The binder covers a mostly helical surface of a DinB superfamily protein from Planctomycetia, along with neighbouring loops and the tail of the chain. Methionines, alanines and aromatic rings line this surface, interspersed with polar side chains.

Target sequence: MHVAAHLKASLELPTFVVESYLADLTDDELFLRPAEQMNHIAWQLGHLIASEHNQIEQLRPGSMPPLPDGFSAQHSKETSASESRDGFRTRDEYLRLMQEQRAGALAVLESLTDEELMAPGPEGLHYFGPTVGCIFAGQATHWMMHAGQWAVVRRGLGKPPLF

Starting design, an 83-residue minibinder: MTWREKFKDFFKRAGLSDEEQDYLQYVIDNYVPNKDFVEEYSEIDSTLAFQFVSQTLFVVVGSKNPELFLKILSSEPFKDFYI

Predicted starting complex, target first:
Amino acid sequence: MHVAAHLKASLELPTFVVESYLADLTDDELFLRPAEQMNHIAWQLGHLIASEHNQIEQLRPGSMPPLPDGFSAQHSKETSASESRDGFRTRDEYLRLMQEQRAGALAVLESLTDEELMAPGPEGLHYFGPTVGCIFAGQATHWMMHAGQWAVVRRGLGKPPLF
Amino acid sequence: MTWREKFKDFFKRAGLSDEEQDYLQYVIDNYVPNKDFVEEYSEIDSTLAFQFVSQTLFVVVGSKNPELFLKILSSEPFKDFYI
């Protein structure tokens, strides 16, 4: 059974949903929050991009395309409550970075055997499960959890759901 | 532990009412596509199947029941990771 093929296929729907939900949002609308105590969409995008980059880099150092200087810090816990728009990017820039990092993640995934994917993941990367494969499955889940938050924002804007 | 048991455990730990848990099981049963793919995935690893079903669950509930979705994301099993 080809574990990498199932993991690659499981990332297709999240990619489609993410692109579809962001396509009709303006740069200004990225600063909307699903609820008062939650992060705005721009922060969520940078957080997702940085999280995917950093987790795959821990699995295979040197494998991922570089992020812009200071990108992870700009989308950290310290910036999550900020009302300043400084340091956040446009929708199109976030989409480009997402696509670039995903291509890097898929290249790493395709280089791994079923045995490697079913082996224990690095210490500290077990939130989505104990194996290397769970790190890749976790990217799909993490992006879709945030896309669900964007559905809340989109509903408040009167935009149509996909589901 | 099966992927269905993993969901039941997570919903209970999130402190959801029986009615809220029944609704989420209804969503899993009626909106998660390609049940053959889910079963194939579960033969590989129940955690991978759980993750795959979670994709659809979160985006469907976020669209159709935003108040419940935000309650789930604010609960102890999910709050620090999914926000």

All structures and outcomes here are computed, and none is measured in an experiment.

In round 1, changing serine 54 to leucine leaves the design a stronger predicted binder. In the binder's fourth helix, Ser54 only grazes target Thr141, whereas leucine rests against it, plausibly filling space beside the threonine's methyl group. Binder Tyr41 loses its hydrogen bond to target Ser10, but this design becomes the current lead.

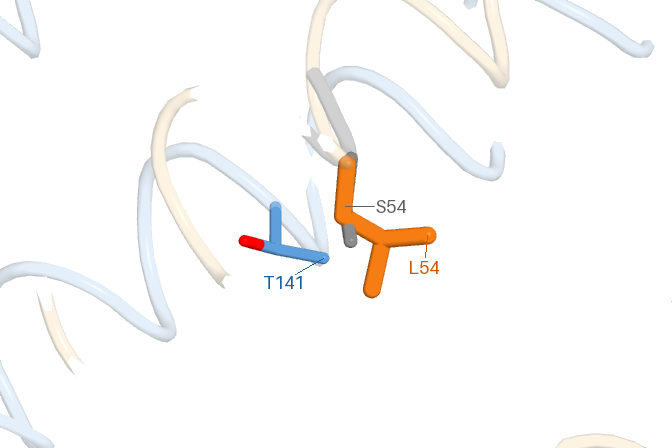
Serine 54 to leucine beside target Thr141, with the old side chain gray, the new one orange and the target blue. In every panel, a dashed line is a polar contact in that particular model; the text follows the consensus of the predictions, so the two can differ.

In round 2, after aspartate 45 becomes glutamate, predicted affinity is much lower. The loop aspartate lies against target Met118, which the glutamate hardly reaches. Binder Ile44 also loses target His6, and binder Val59 loses target Tyr21 and Ala147. Since the charge is unchanged, the extra length may unsettle the fit. Asp45 stays.

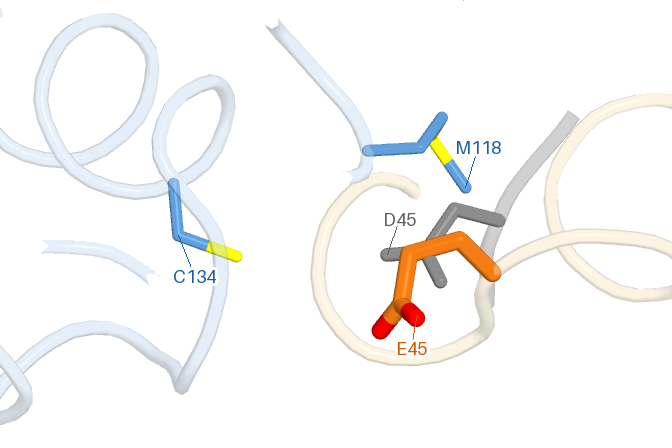
Aspartate 45 to glutamate, with target Met118 and Cys134.

Round 3 pairs leucine 73 to threonine with isoleucine 83 to glycine: a far worse binder, by prediction. Threonine keeps target Met145 and hydrogen-bonds to Gln149, but gives up the leucine's contact with target Met38. The binder's terminal residue makes only glancing contact either way. Lost hydrophobic coverage or a looser tail could be responsible, and neither substitution is kept.

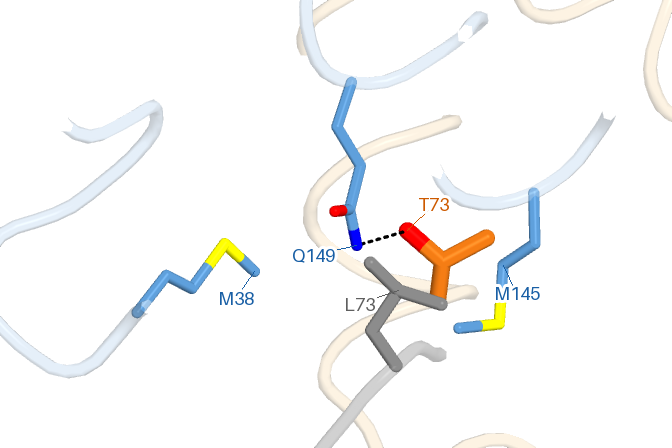
Leucine 73 to threonine, with target Met38, Met145 and Gln149.

In round 4, glutamine 51 to histidine strengthens predicted binding. Both side chains lie against target Phe128 and Ala137 and hydrogen-bond to Thr141 and the Phe128 backbone, so the ring may simply hold those interactions more rigidly. Nearby, binder Leu48 gains target Gly133, and backbone bonding to target Tyr127 passes from binder Pro77 to Asp80 and Phe81. His51 joins the current lead.

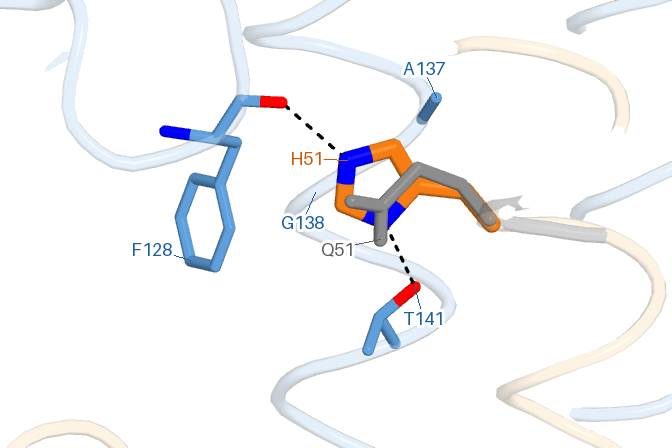
Glutamine 51 to histidine, with target Phe128, Ala137 and Thr141.

After round 5 changes phenylalanine 37 to glutamine and histidine 51 to phenylalanine, modelled affinity is much lower. Gln37 only brushes target His6 and Ala9, where the ring sat closely. Phe51 occupies the histidine's site but cannot make its side-chain hydrogen bonds to target Phe128 and Thr141. Either loss could matter, and both substitutions are dropped.

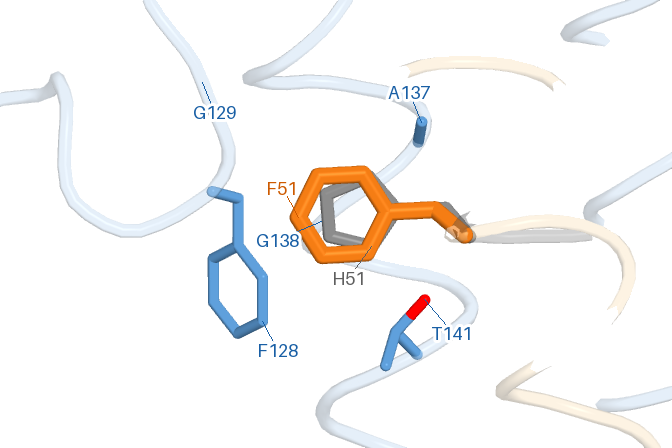
Histidine 51 to phenylalanine, with target Phe128, Ala137 and Thr141.

Round 6 combines tyrosine 41 to leucine with serine 63 to glutamate: a better binder, as computed. Binder position 41 touches target His6 either way. Glu63 keeps the serine's backbone bond to target Arg155, adds hydrogen bonds to target Tyr21 and the backbone of Leu162 and Phe163, and nestles against Ala151 and the tail. A longer hydrogen-bond acceptor seems to suit this site, though the two substitutions are not separated. Both are carried forward.

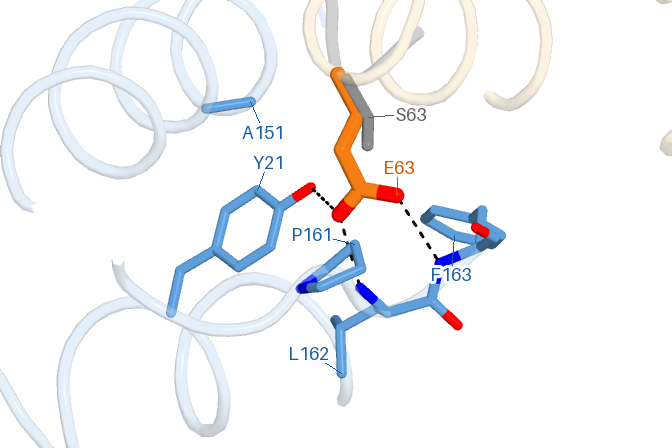
Serine 63 to glutamate, with target Tyr21, Ala151, Pro161, Leu162 and Phe163.

In round 7, isoleucine 44 to glutamine and glutamate 63 to isoleucine leave a much weaker predicted binder. Binder position 44 trades target Val3 and His6 for Met118. Ile63 loses the glutamate's hydrogen bonds and retains only target Phe163. Both ends of the interface are disturbed, so the blame cannot be divided, and the current lead stands.

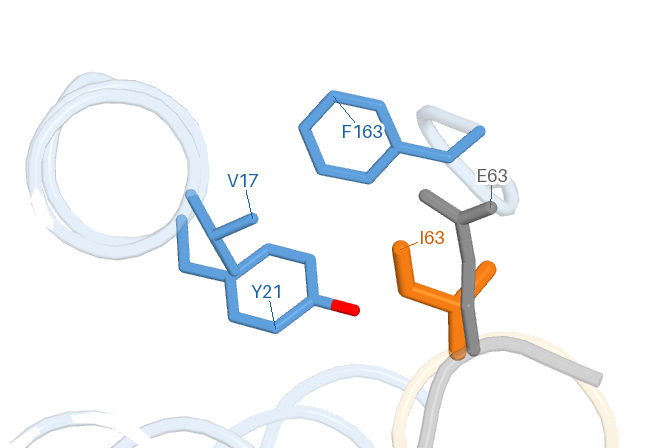
Glutamate 63 to isoleucine, with the old binder laid onto the new pose beside target Val17, Tyr21 and Phe163.

In round 8, after leucine 48 becomes phenylalanine, expected affinity is about the same. The ring keeps target Leu7 and Cys134 and extends to Val3, Met118 and Gly133. This patch apparently has room for bulk, but the contacts do not explain why filling it brings no gain. Leu48 stays.

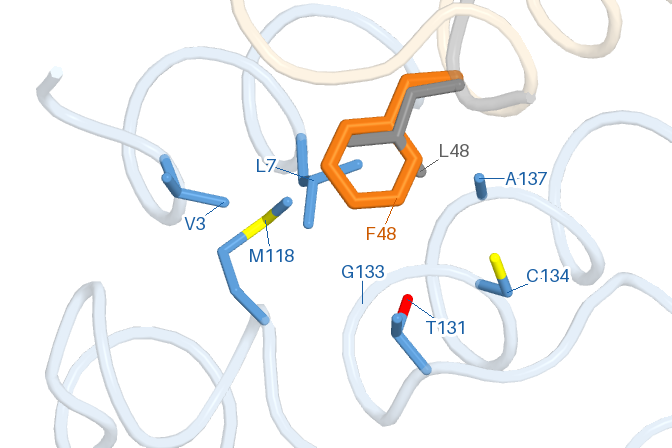
Leucine 48 to phenylalanine, with target Val3, Leu7, Met118, Gly133 and Cys134.

Round 9 takes phenylalanine 69 to leucine: a roughly neutral change in predicted binding. Leucine still covers target Gly148 but no longer reaches Gln149, while binder Phe58 shifts from target Thr141 to Met144. The ring at position 69 appears dispensable, but the substitution is not adopted.

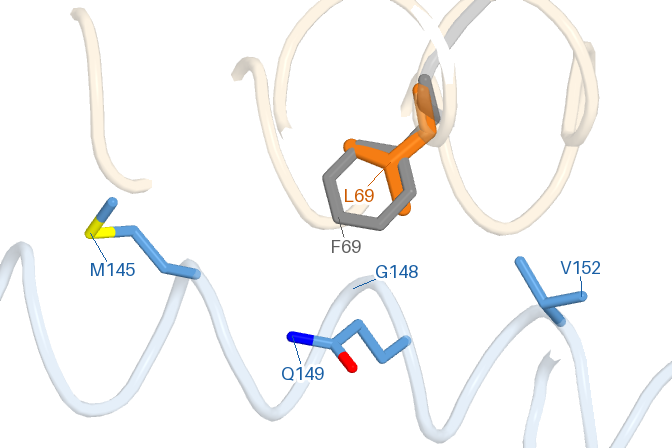
Phenylalanine 69 to leucine, with target Gly148 and Gln149.

In round 10, glutamate 63 to lysine leaves the design a weaker predicted binder. Of the glutamate's interactions, lysine retains only a hydrogen bond to the backbone of target Phe163. This lone substitution supports the idea that the site prefers an acceptor, which lysine's positively charged amine cannot be. Glu63 is retained.

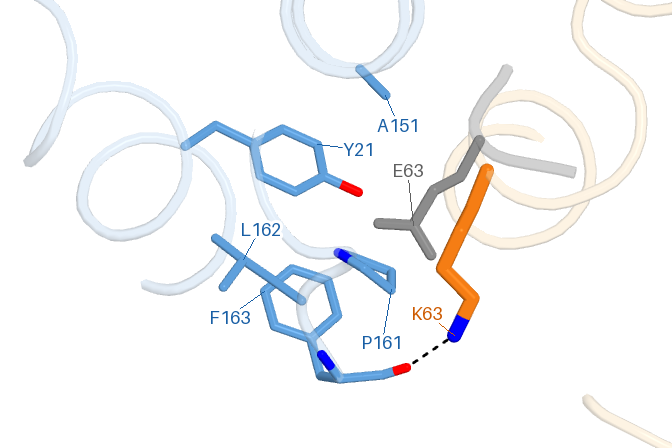
Glutamate 63 to lysine, with target Tyr21, Leu162 and Phe163.

After round 11 changes glutamine 55 to serine and phenylalanine 69 to leucine, computed affinity is essentially unchanged. Serine stays against target Ala140 and Met144 but loses Pro14 and the hydrogen bond to the Ser10 backbone. Leu69 again lets go of target Gln149. New contacts, such as binder Pro33 with target Leu13, may compensate. Neither substitution is kept.

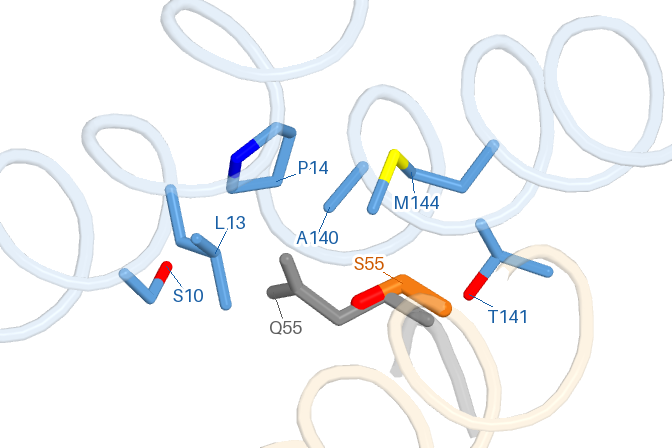
Glutamine 55 to serine, with target Ser10, Pro14, Ala140 and Met144.

Round 12 turns phenylalanine 37 to leucine: probably neutral, by prediction. Leucine covers target His6 and Ala9 as the ring does, suggesting that a nonpolar side chain suffices without being aromatic. The current lead keeps Phe37.

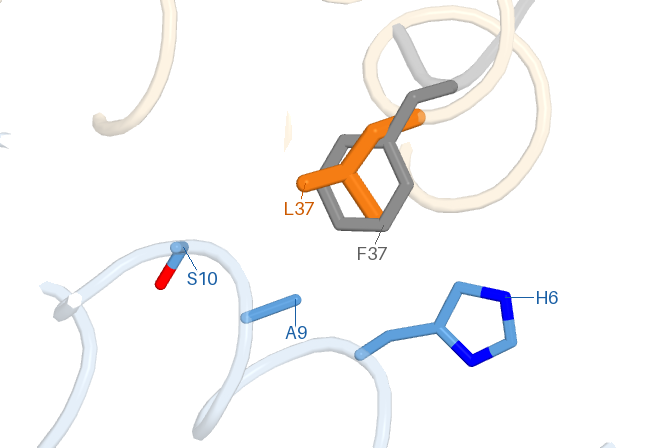
Phenylalanine 37 to leucine, with target His6, Ala9 and Ser10.

In round 13, leucine 57 to isoleucine and tyrosine 82 to phenylalanine leave an about equally good predicted binder. Binder position 57 has no lasting target contact in either form. Position 82 exchanges target Met38 and a backbone bond to Asn39 for contact with target Phe128, His142 and Met145, possibly an even trade. Both are set aside.

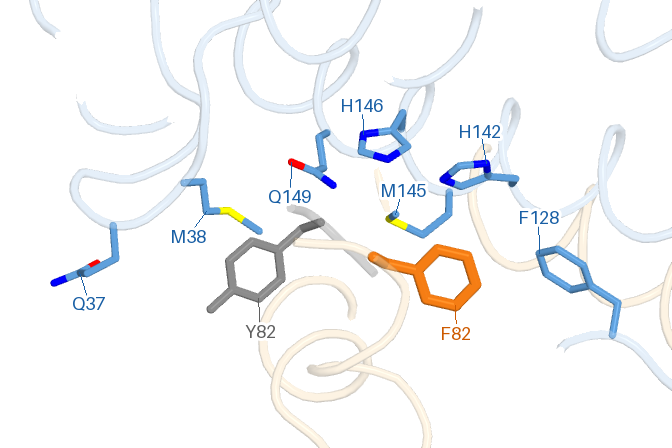
Tyrosine 82 to phenylalanine, with target Met38, Phe128, His142 and Met145.

After round 14 combines leucine 48 to phenylalanine with phenylalanine 69 to leucine, modelled affinity is about the same. Phe48 again spreads to target Val3, Met118 and Gly133, and Leu69 again loses target Gln149. The substitutions behave together much as they do alone, and the current lead is unchanged.

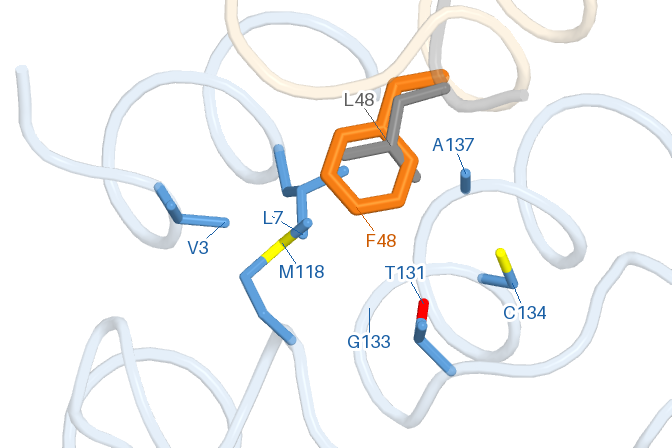
Leucine 48 to phenylalanine, with target Val3, Leu7, Met118 and Cys134.

Round 15 takes glutamine 55 to arginine: little difference in expected binding. Arginine preserves the bond to the backbone of target Ser10 and the contacts with Pro14, Ala140 and Met144, and adds target Leu13. With serine also tolerated in a pair, this position seems permissive about length and charge. Gln55 stays.

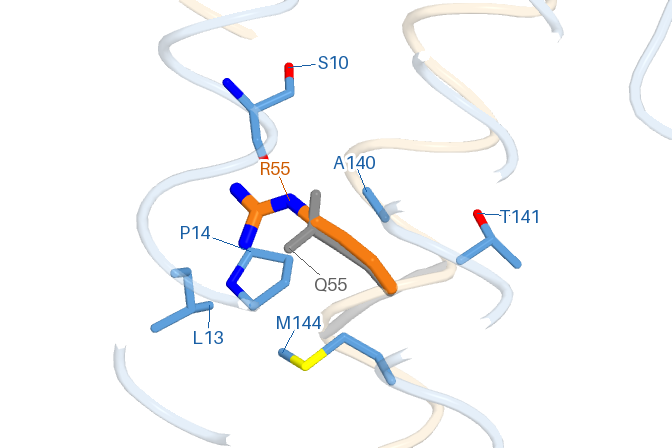
Glutamine 55 to arginine, with target Ser10, Leu13, Pro14, Ala140 and Met144.

In round 16, aspartate 18 to glutamate leaves predicted binding about as strong as before. Neither side chain, in the binder's second helix, makes sustained contact with the target, which probably explains the indifference. The substitution is not kept.

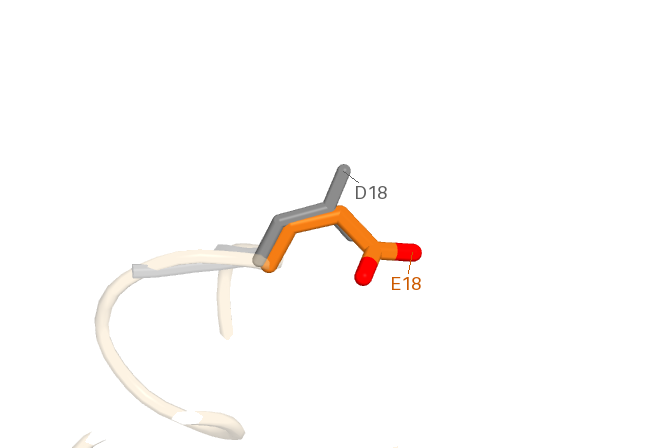
Aspartate 18 to glutamate, with no target residue close enough to draw.

The best design overall comes from round 6 and carries tyrosine 41 to leucine, glutamine 51 to histidine, serine 54 to leucine and serine 63 to glutamate. It is predicted to bind far better than the start, with a confidently modelled interface.

Final sequence: MTWREKFKDFFKRAGLSDEEQDYLQYVIDNYVPNKDFVEELSEIDSTLAFHFVLQTLFVVVGEKNPELFLKILSSEPFKDFYI

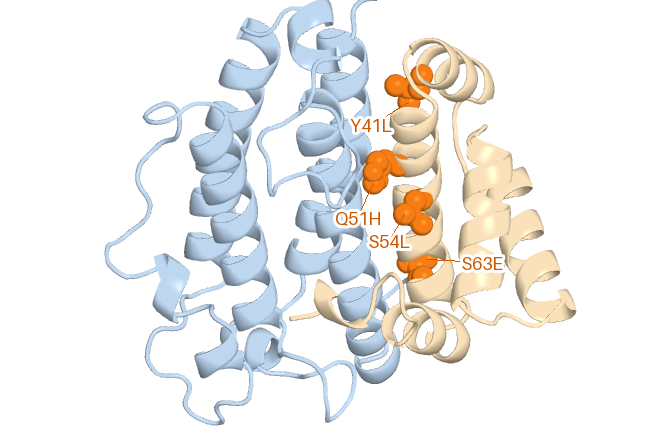
The whole final complex, with the target pale blue, the binder pale orange and side chains that differ from the start as orange spheres.

The predictions favor an interface carried by the binder's fourth helix. Around target Thr141, they favor leucine at binder position 54 and histidine at 51, which combines a flat ring with hydrogen bonding. At target Tyr21 and the tail, they favor a long acceptor, glutamate, at binder position 63. Binder Phe58 and Val59 supply nonpolar contact in between, though neither is varied. On the flanks, leucine and phenylalanine serve about equally at binder positions 37, 48 and 69, and added contact at 48 or 55 brings no clear gain.

The predictions argue directly against lysine at binder position 63 and against lengthening Asp45 to glutamate. On the less certain evidence of paired substitutions, they also discourage purely nonpolar side chains at 51 and 63, polar ones at 37, 44 and 73, and glycine at 83.